Client: What surface does the binder cover on this target, a DUF4258 domain-containing protein from Chloroflexota?

Target: MSSGEADYTAAVISSHASVEMARRRVSEAAVRAVLANPGRRELVRTGRVVLTSLGEPGPSGRAYVLRVFVDADRSPMVVVTVYRSSKIGKYWSKP

Starting binder, an 84-residue minibinder: QNAYYLKHLPIYEKYYNKFIEKAKEKGKSKEDIEKLEKAFAEVFEELKDADDEDAEEDARNPIIEVLLELDLDDLLYAVSFFDW

Predicted complex (target, then binder):
């Protein structure tokens, strides 16, 4: 595997993000998978990115996307929050 | 009867006013305020059709994203719980 650009795997999960994950039944493993191999990377604003990947359901119709918000200009980087959405087309137009 | 709509509508209306006031206090531009207003309008529309907890939680996402864009992170807790 080659990950020659950014290494989001070092990011720490903030307490707010951890609370959201528990509330929404989003596992740390799922978040870590997005950090390791994001399907999309977009700027939210300077220094803050959102990483988007498809969730655990397969592409048999509608699945969830998982969006992970990272402050990439901090050391260590910080996962600020996460959310998931069943609106795949809104967030995921191509890998 | 949509129980999630009836339960959450007054909460969203209260938080709409508070979030707009907070954004103005932090000096956000008219354009930024309009983004937040549009996010709430989208939530109000989606909430009408939310028929379970997952659908209601998904309806919050437009507000969350705008808060993150505008550096209003301290309001993220309010969106999660919609406490007073």
């Amino acid at each position: 595997m080659s990950s020659g650009e950014a290494d989001y795997t070092a990011a720490v999960i903030s307490s707010h993000a951890s609370v959201e994950m528990a509330r929404r039944r989003v596992s740390e493993a799922a978040v870590r998978a997005v950090l390791a191999n994001p399907g999309r990377r977009e700027l939210v604003r300077t220094g803050r990115v959102v990483l988007t990947s498809l969730g655990e359901p397969g592409p048999s119709g509608r699945a969830y996307v998982l969006r992970v918000f990272v402050d990439a200009d901090r050391s260590p980087m910080v996962v600020v929050t996460v959310y998931r959405s069943s609106k795949i087309g809104k967030y995921w137009s191509k890998p | 009867q949509n129980a999630y709509y009836l339960k959450h509508l007054p909460i969203y209306e209260k938080y709409y006013n508070k979030f707009i006031e907070k954004a103005k206090e932090k000096g956000k531009s008219k354009e930024d305020i309009e983004k937040l207003e549009k996010a709430f309008a989208e939530v109000f529309e989606e909430l009408k059709d939310a028929d379970d907890e997952d659908a209601e939680e998904d309806a919050r996402n437009p507000i969350i994203e705008v808060l993150l864009e505008l550096d209003l992170d301290d309001l993220l807790y309010a969106v999660s719980f919609f406490d007073w």

Consultant: It covers a face made of strands and neighboring helices, rich in arginine and lysine, with exposed aromatic side chains. All structures and binding outcomes here are computed, not measured.

Client: How would binding shift with E57G+R60M+L68V, in binder helix 3? E57 pairs with target R23, R60 sits near that same positive charge, and L68 rests on target R48, F69 and T81.

Consultant: It would probably not shift, so the start remains the best design so far. V68 keeps target F69 and a backbone hydrogen bond to R48. Losing a salt bridge and a repulsion together may even out.

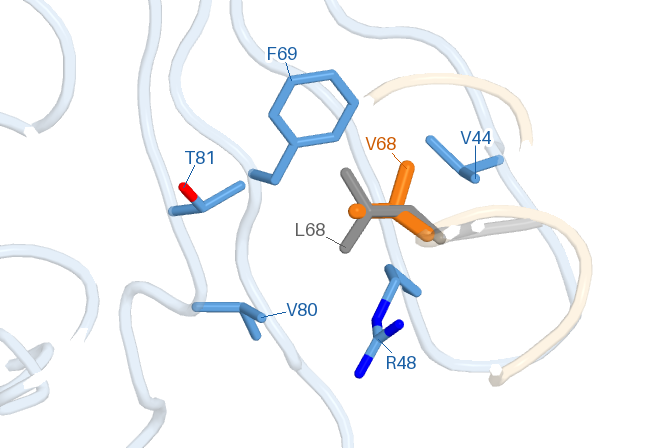
Binder L68V near target R48, F69 and T81, with the old side chain gray, the new one orange and target residues blue. Here and below, any dashes link polar atoms that lie close in one sampled model; a bond that most other predictions lack is treated as absent in the text.

Client: Should I prioritize E46F+L68E+E69L? E46, in helix 2, pairs with target K87, L68 covers target F69, and E69 grazes target V44 and R45.

Consultant: No, predicted binding falls sharply, and no reliable pose emerges. A charge against the hydrophobic patch could be responsible, as could the missing lysine partner.

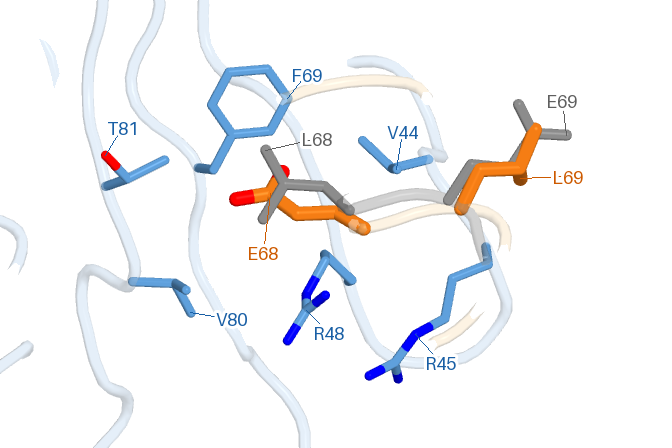
L68E+E69L, laid onto the earlier pose, near target V44, R45 and F69.

Client: Is E42G+D54E+S80D expected to keep, gain or lose binding? E42 pairs with target K90, D54 with target R24 and R84, and S80, in helix 4, hydrogen-bonds to target E20.

Consultant: It is likely to keep it. G42 loses contact, E54 turns to target S60 and Y64, and D80 hydrogen-bonds to target H16 while uncomfortably near E20. The original salt bridges seem replaceable.

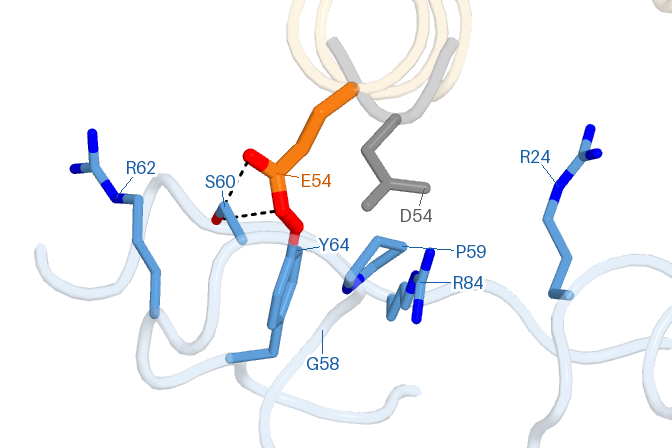
D54E with target R24, S60, Y64 and R84.

Client: Does E46D+Y77E+F81Y hold the target more firmly? E46 pairs with target K87, while in helix 4, Y77 brushes target H16 and V19, and F81 lies on target V19 and R23.

Consultant: Just as firmly, by prediction. D46 hardly reaches target K87, E77 skims H16, and Y81 stays on R23. Keeping the acid and the ring may suffice.

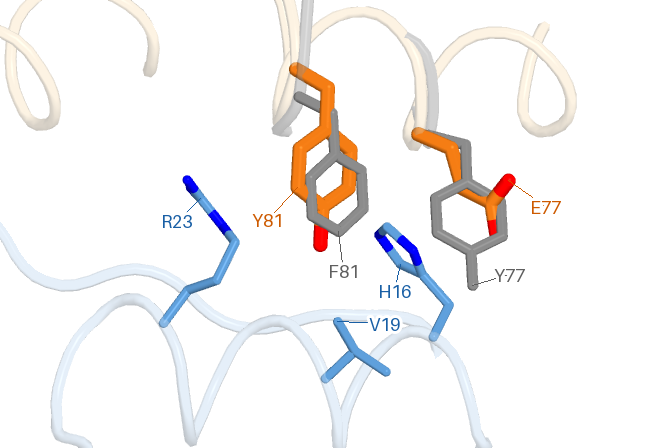
F81Y+Y77E beside target H16, V19 and R23.

Client: What would N61M+D71Q+D73E do? N61, in helix 3, touches target Y83 and the R84 backbone. Loop residue D71 pairs with target R45, and D73, in helix 4, with target R48.

Consultant: Binding would likely weaken. M61 lies on target Y83 and Y91, Q71 hydrogen-bonds to R45, and E73 keeps its salt bridge. Lost hydrogen bonds, from binder 61 to target R84 and binder E65 to target Y83, may contribute.

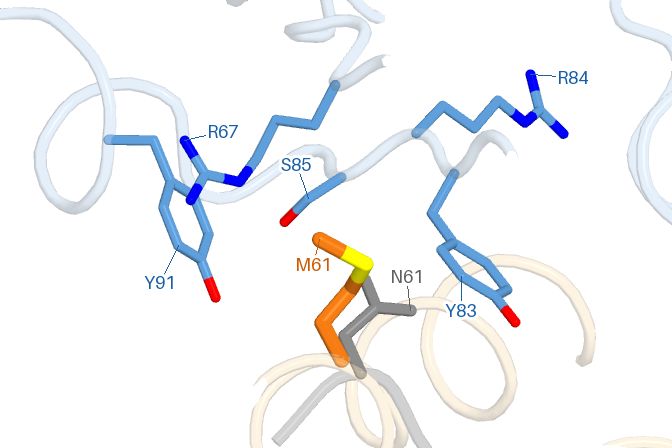
N61M among target Y83, R84 and Y91.

Client: Is E42D+D58I+N61L worth prioritizing? E42 pairs with target K90, D58 in helix 3 engages target R24 and S86, and N61 sits on target Y83.

Consultant: Not particularly; predicted binding is unchanged. D42 and I58 make no lasting contact, but L61 still covers target Y83. New salt bridges, binder D54 to target K87 and binder E56 to target R24, may compensate.

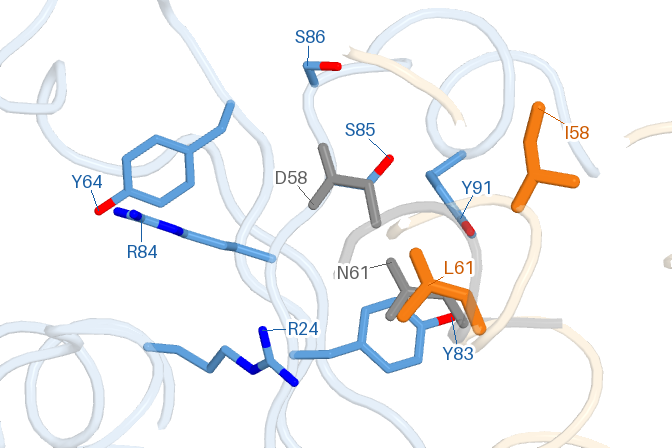
N61L+D58I near target R24, Y83 and S86.

Client: Would E57Y+D58E+N61E keep, gain or lose binding? The old residues meet target R23 and R24, R24 and S86, and Y83 and R84, respectively.

Consultant: It would likely keep it. Y57 hydrogen-bonds to target E20, E58 engages S85 through K87, and E61 reaches Y91 and pairs with K87. These seem to replace the old contacts without improving on them.

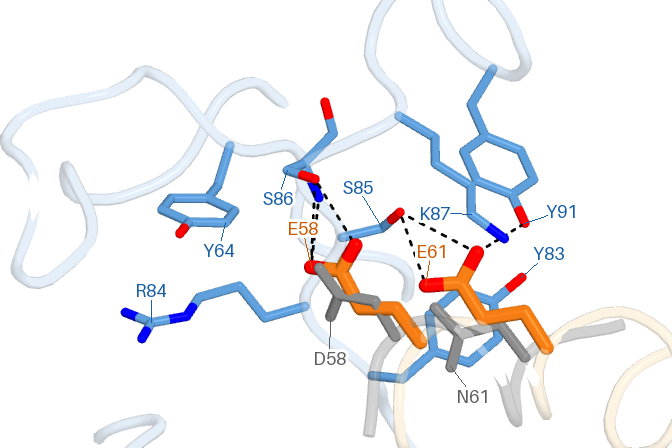
D58E+N61E with target Y83, S86, K87 and Y91.

Client: Is the grip firmer with E69T+D71Q+L76P? E69 grazes target V44 and R45, D71 pairs with R45, and L76, in helix 4, leans on target H16.

Consultant: No, it is predicted to be looser. T69 remains marginal, Q71 only rests on target R45, and P76 loses contact. Proline may distort helix 4, since binder S80 also releases target E20 and R23.

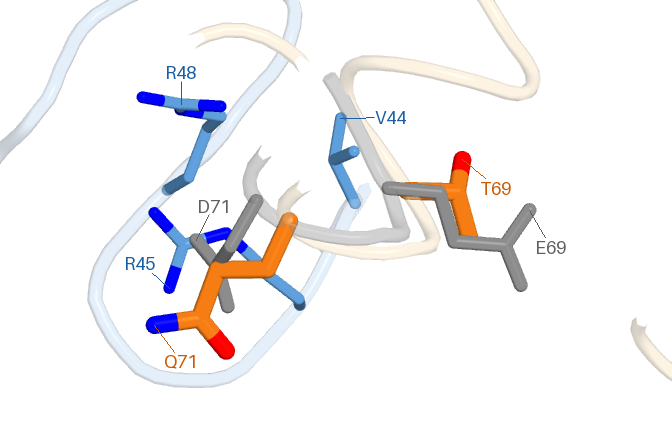
D71Q+E69T beside target V44, R45 and R48.

Client: How would binding respond to E42H+E57R+D71E? These acids pair with target K90, R23 and R45, respectively.

Consultant: Probably very little. H42 disengages and E71 keeps its salt bridge. R57 faces the like charge of target R23 but hydrogen-bonds to its backbone, and binder D83 now pairs with that arginine, perhaps offsetting the reversal.

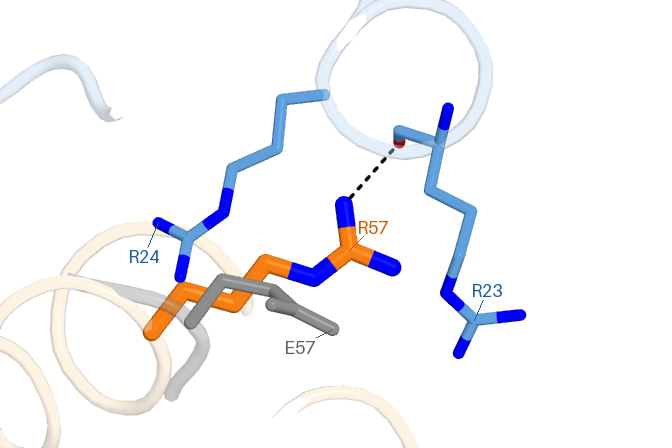
E57R next to target R23 and R24.

Client: Should D58E+I64M+F81Y be a priority? D58 engages target R24 and S86, I64 in helix 3 covers target Y83, and F81 meets target V19 and R23.

Consultant: There is no particular reason, as computed binding holds level. E58 retains target S86, M64 spans E20 and Y83, and Y81 keeps V19. These conservative edits appear to do much the same jobs.

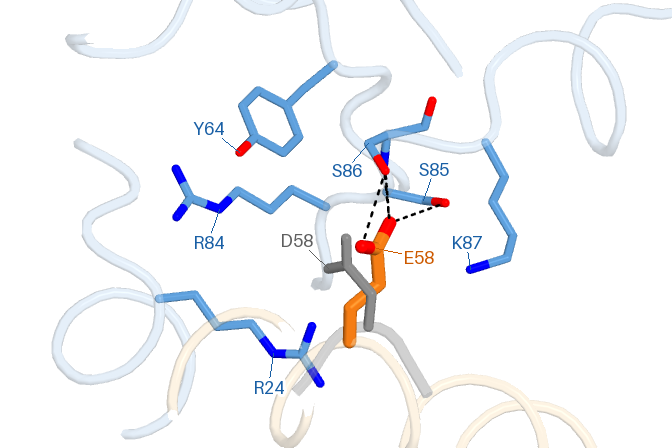
D58E near target R24, S85 and S86.

Client: What is expected of E65D+L70I+Y77A? In helix 3, E65 pairs with target R67 and hydrogen-bonds to Y83, and L70 has no regular partner. Y77 brushes target H16 and V19.

Consultant: A likely gain, so this becomes the best design so far and its edits carry forward. D65 keeps both interactions and also packs against target Y83, while I70 and A77 contribute little contact. The shorter acid may fit more snugly, though no edit is isolated.

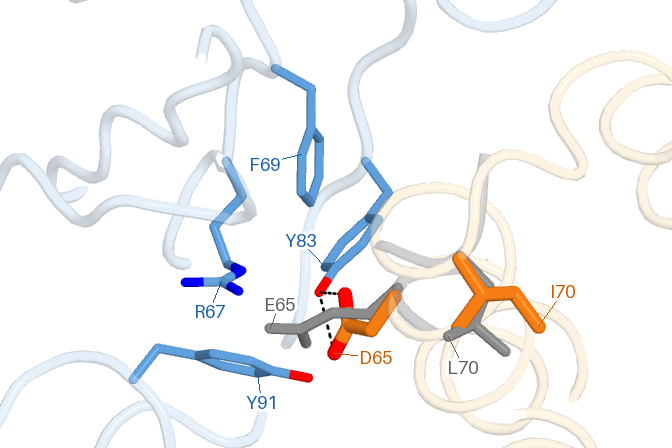
E65D+L70I with target R67, F69 and Y83.

Client: Does E46Y+D65A+A77S bind more firmly than that design? E46 pairs with target K87, D65 holds target R67 and Y83, and A77 skims target H16.

Consultant: No, far less firmly in the prediction, with no dependable pose. Removing two acids that face positive charges is a plausible cause.

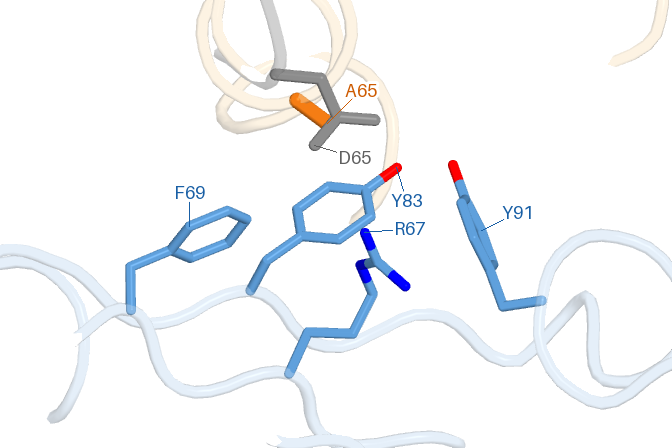
D65A near target R67 and Y83.

Client: How would L68I+D73F+S80I shift binding? L68 touches target R48, F69 and T81, D73 pairs with R48, and S80 hydrogen-bonds to target E20.

Consultant: It would likely weaken. I68 loses target T81, F73 moves onto V80 and T81, and I80 has no partner. The added hydrophobic contact apparently cannot repay the lost polar ones.

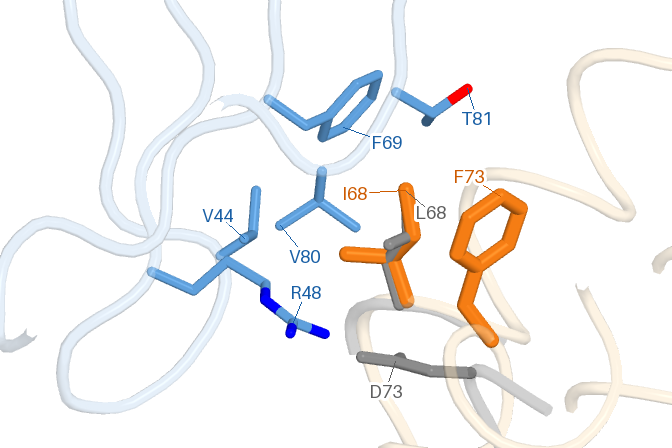
L68I+D73F beside target R48, F69, V80 and T81.

Client: Should I prioritize N61I+D71R+S80Y? N61 now contacts target R24, Y83 and R84, D71 pairs with target R45, and S80 bonds to target E20.

Consultant: No, predicted binding drops. I61 lies on target Y83 and S85, and Y80 reaches T81 and V82. However, R71 faces target R45 and binder D65 loses its salt bridge to target R67, so poorer charge matching may be the cost.

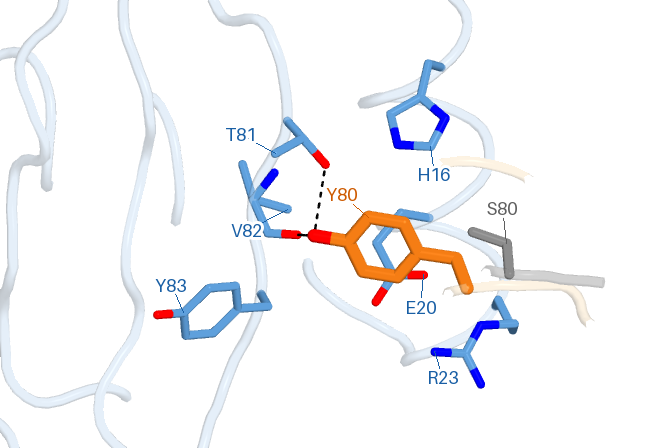
S80Y among target H16, E20, T81 and V82.

Client: Does D54N+L68Q+E69L keep, gain or lose binding? D54 pairs with target R84, L68 covers the patch around target F69, and E69 grazes target V44 and R45.

Consultant: It is likely to lose a great deal. N54 hardly meets target R84, and L69 remains peripheral. Q68 touches target V44 and F69 and hydrogen-bonds to R48, but leaves T81. A polar amide probably suits this patch poorly, and removing two acids may add to the loss.

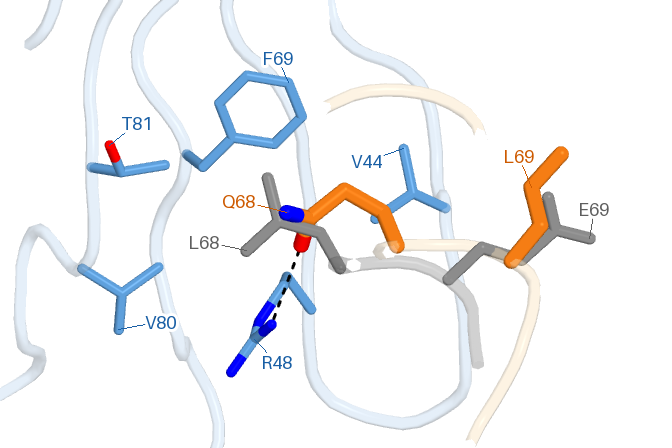
L68Q+E69L near target V44, R48, F69 and T81.

Client: Is the target held more firmly with N61H+D71G+W84Q? N61 contacts target R24, Y83 and R84, D71 pairs with target R45, and W84, at the binder's tail, has no stable contact.

Consultant: Yes, by prediction, making this the best design so far, with all its edits retained. H61 packs against target Y83 and S85, G71 gives up the salt bridge, and Q84 stays free. Binder L68 now also reaches target V80. A flexible glycine may let helix 3 settle, but the credit is shared.

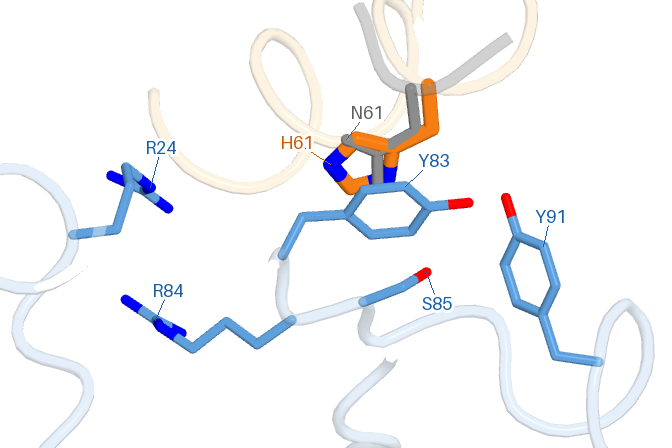
N61H with target R24, Y83, R84 and S85.

Client: How would that design respond to E46T+D58S+G71A? E46 now pairs with target K87 and K90, D58 engages target S85 through K87, and G71 skims target R45.

Consultant: Binding would probably weaken greatly. T46 loses contact, S58 barely reaches the target loop, and A71 stays marginal. Since an earlier variant tolerates isoleucine at 58, suspicion falls on losing the acid at 46, or both acids together.

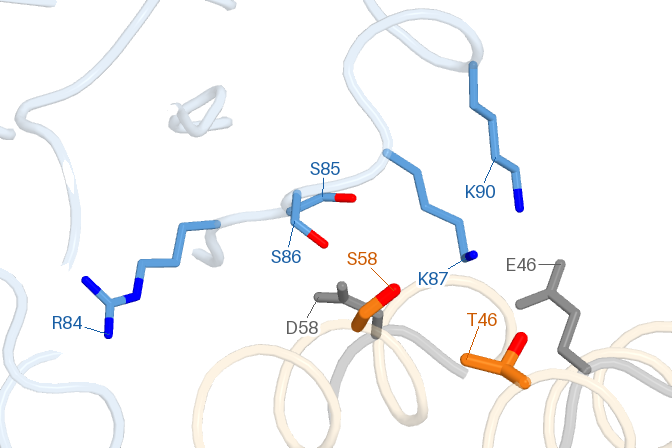
D58S+E46T beside target S86, K87 and K90.

Client: Does L68K+G71L+L76K deserve priority? L68 rests on target R48, F69, V80 and T81, G71 skims target R45, and L76 leans on target H16.

Consultant: No, computed binding falls steeply, and no pose is trustworthy. Lysines probably fare badly here, replacing hydrophobic contacts and adding positive charge near target arginines.

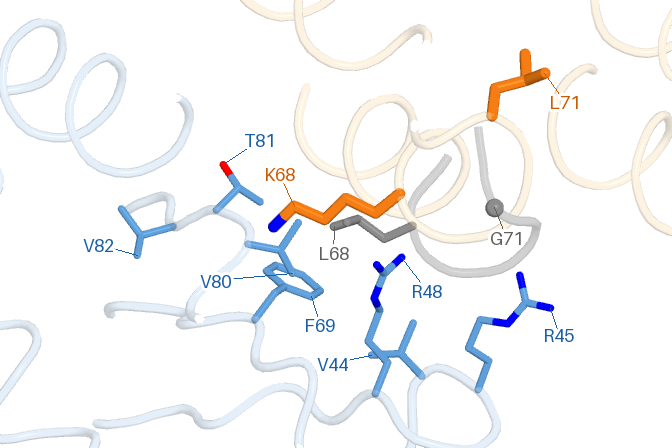
L68K+G71L, laid onto the earlier pose, near target R45, R48 and F69.

Client: Would I64W+L76V+A77Q keep, gain or lose binding? I64 covers target Y83, L76 sits on target H16, and A77 just brushes it.

Consultant: It would likely lose some. W64 spreads over target E20, T81 and Y83, while V76 leaves H16 and Q77 takes it up. Binder L68 loses target V80, so the bulky ring may disturb the neighboring fit.

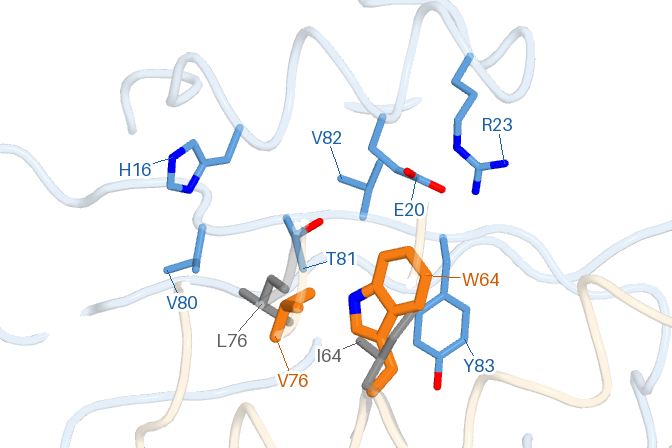
I64W+L76V among target H16, E20, T81 and Y83.

Client: Which design comes out best overall?

Consultant: The one carrying N61H+E65D+L70I+D71G+Y77A+W84Q. It is predicted to bind better than the start, with a confidently modelled interface.

Final binder: QNAYYLKHLPIYEKYYNKFIEKAKEKGKSKEDIEKLEKAFAEVFEELKDADDEDAEEDARHPIIDVLLEIGLDDLLAAVSFFDQ

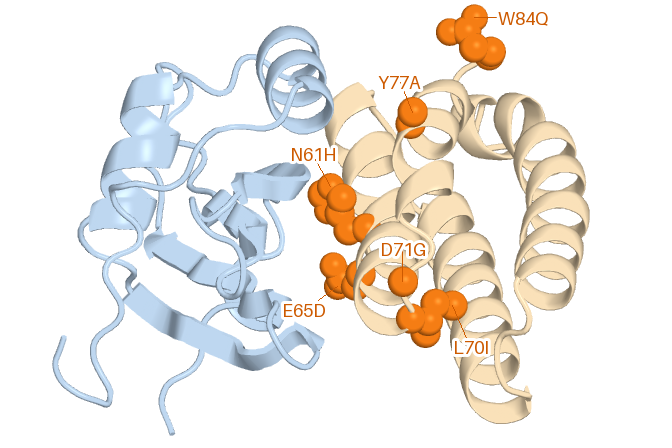
The final complex, with the target pale blue, the binder pale orange and side chains that differ from the start as orange spheres.

Client: What does this target want from a binder?

Consultant: The predictions favor a hydrophobic center ringed by acids, though grouped edits leave individual roles uncertain. Binder 68 suits leucine over target F69, V80 and T81, with valine tolerated. Isoleucine or methionine at 64 and histidine at 61 cover target Y83, and leucine at 76 meets target H16. Acids are favored at binder 46 for target K87 and K90, at 65 for R67, and at 73 for R48. Binder 80 suits a small polar residue and 71 can be glycine, while 42 and 57 are permissive.

The predictions disfavor charged or polar residues at binder 68, removing the acid at 46 or 65, proline at 76, bulk at 64 or 80, and positive charge near target R45 and R48.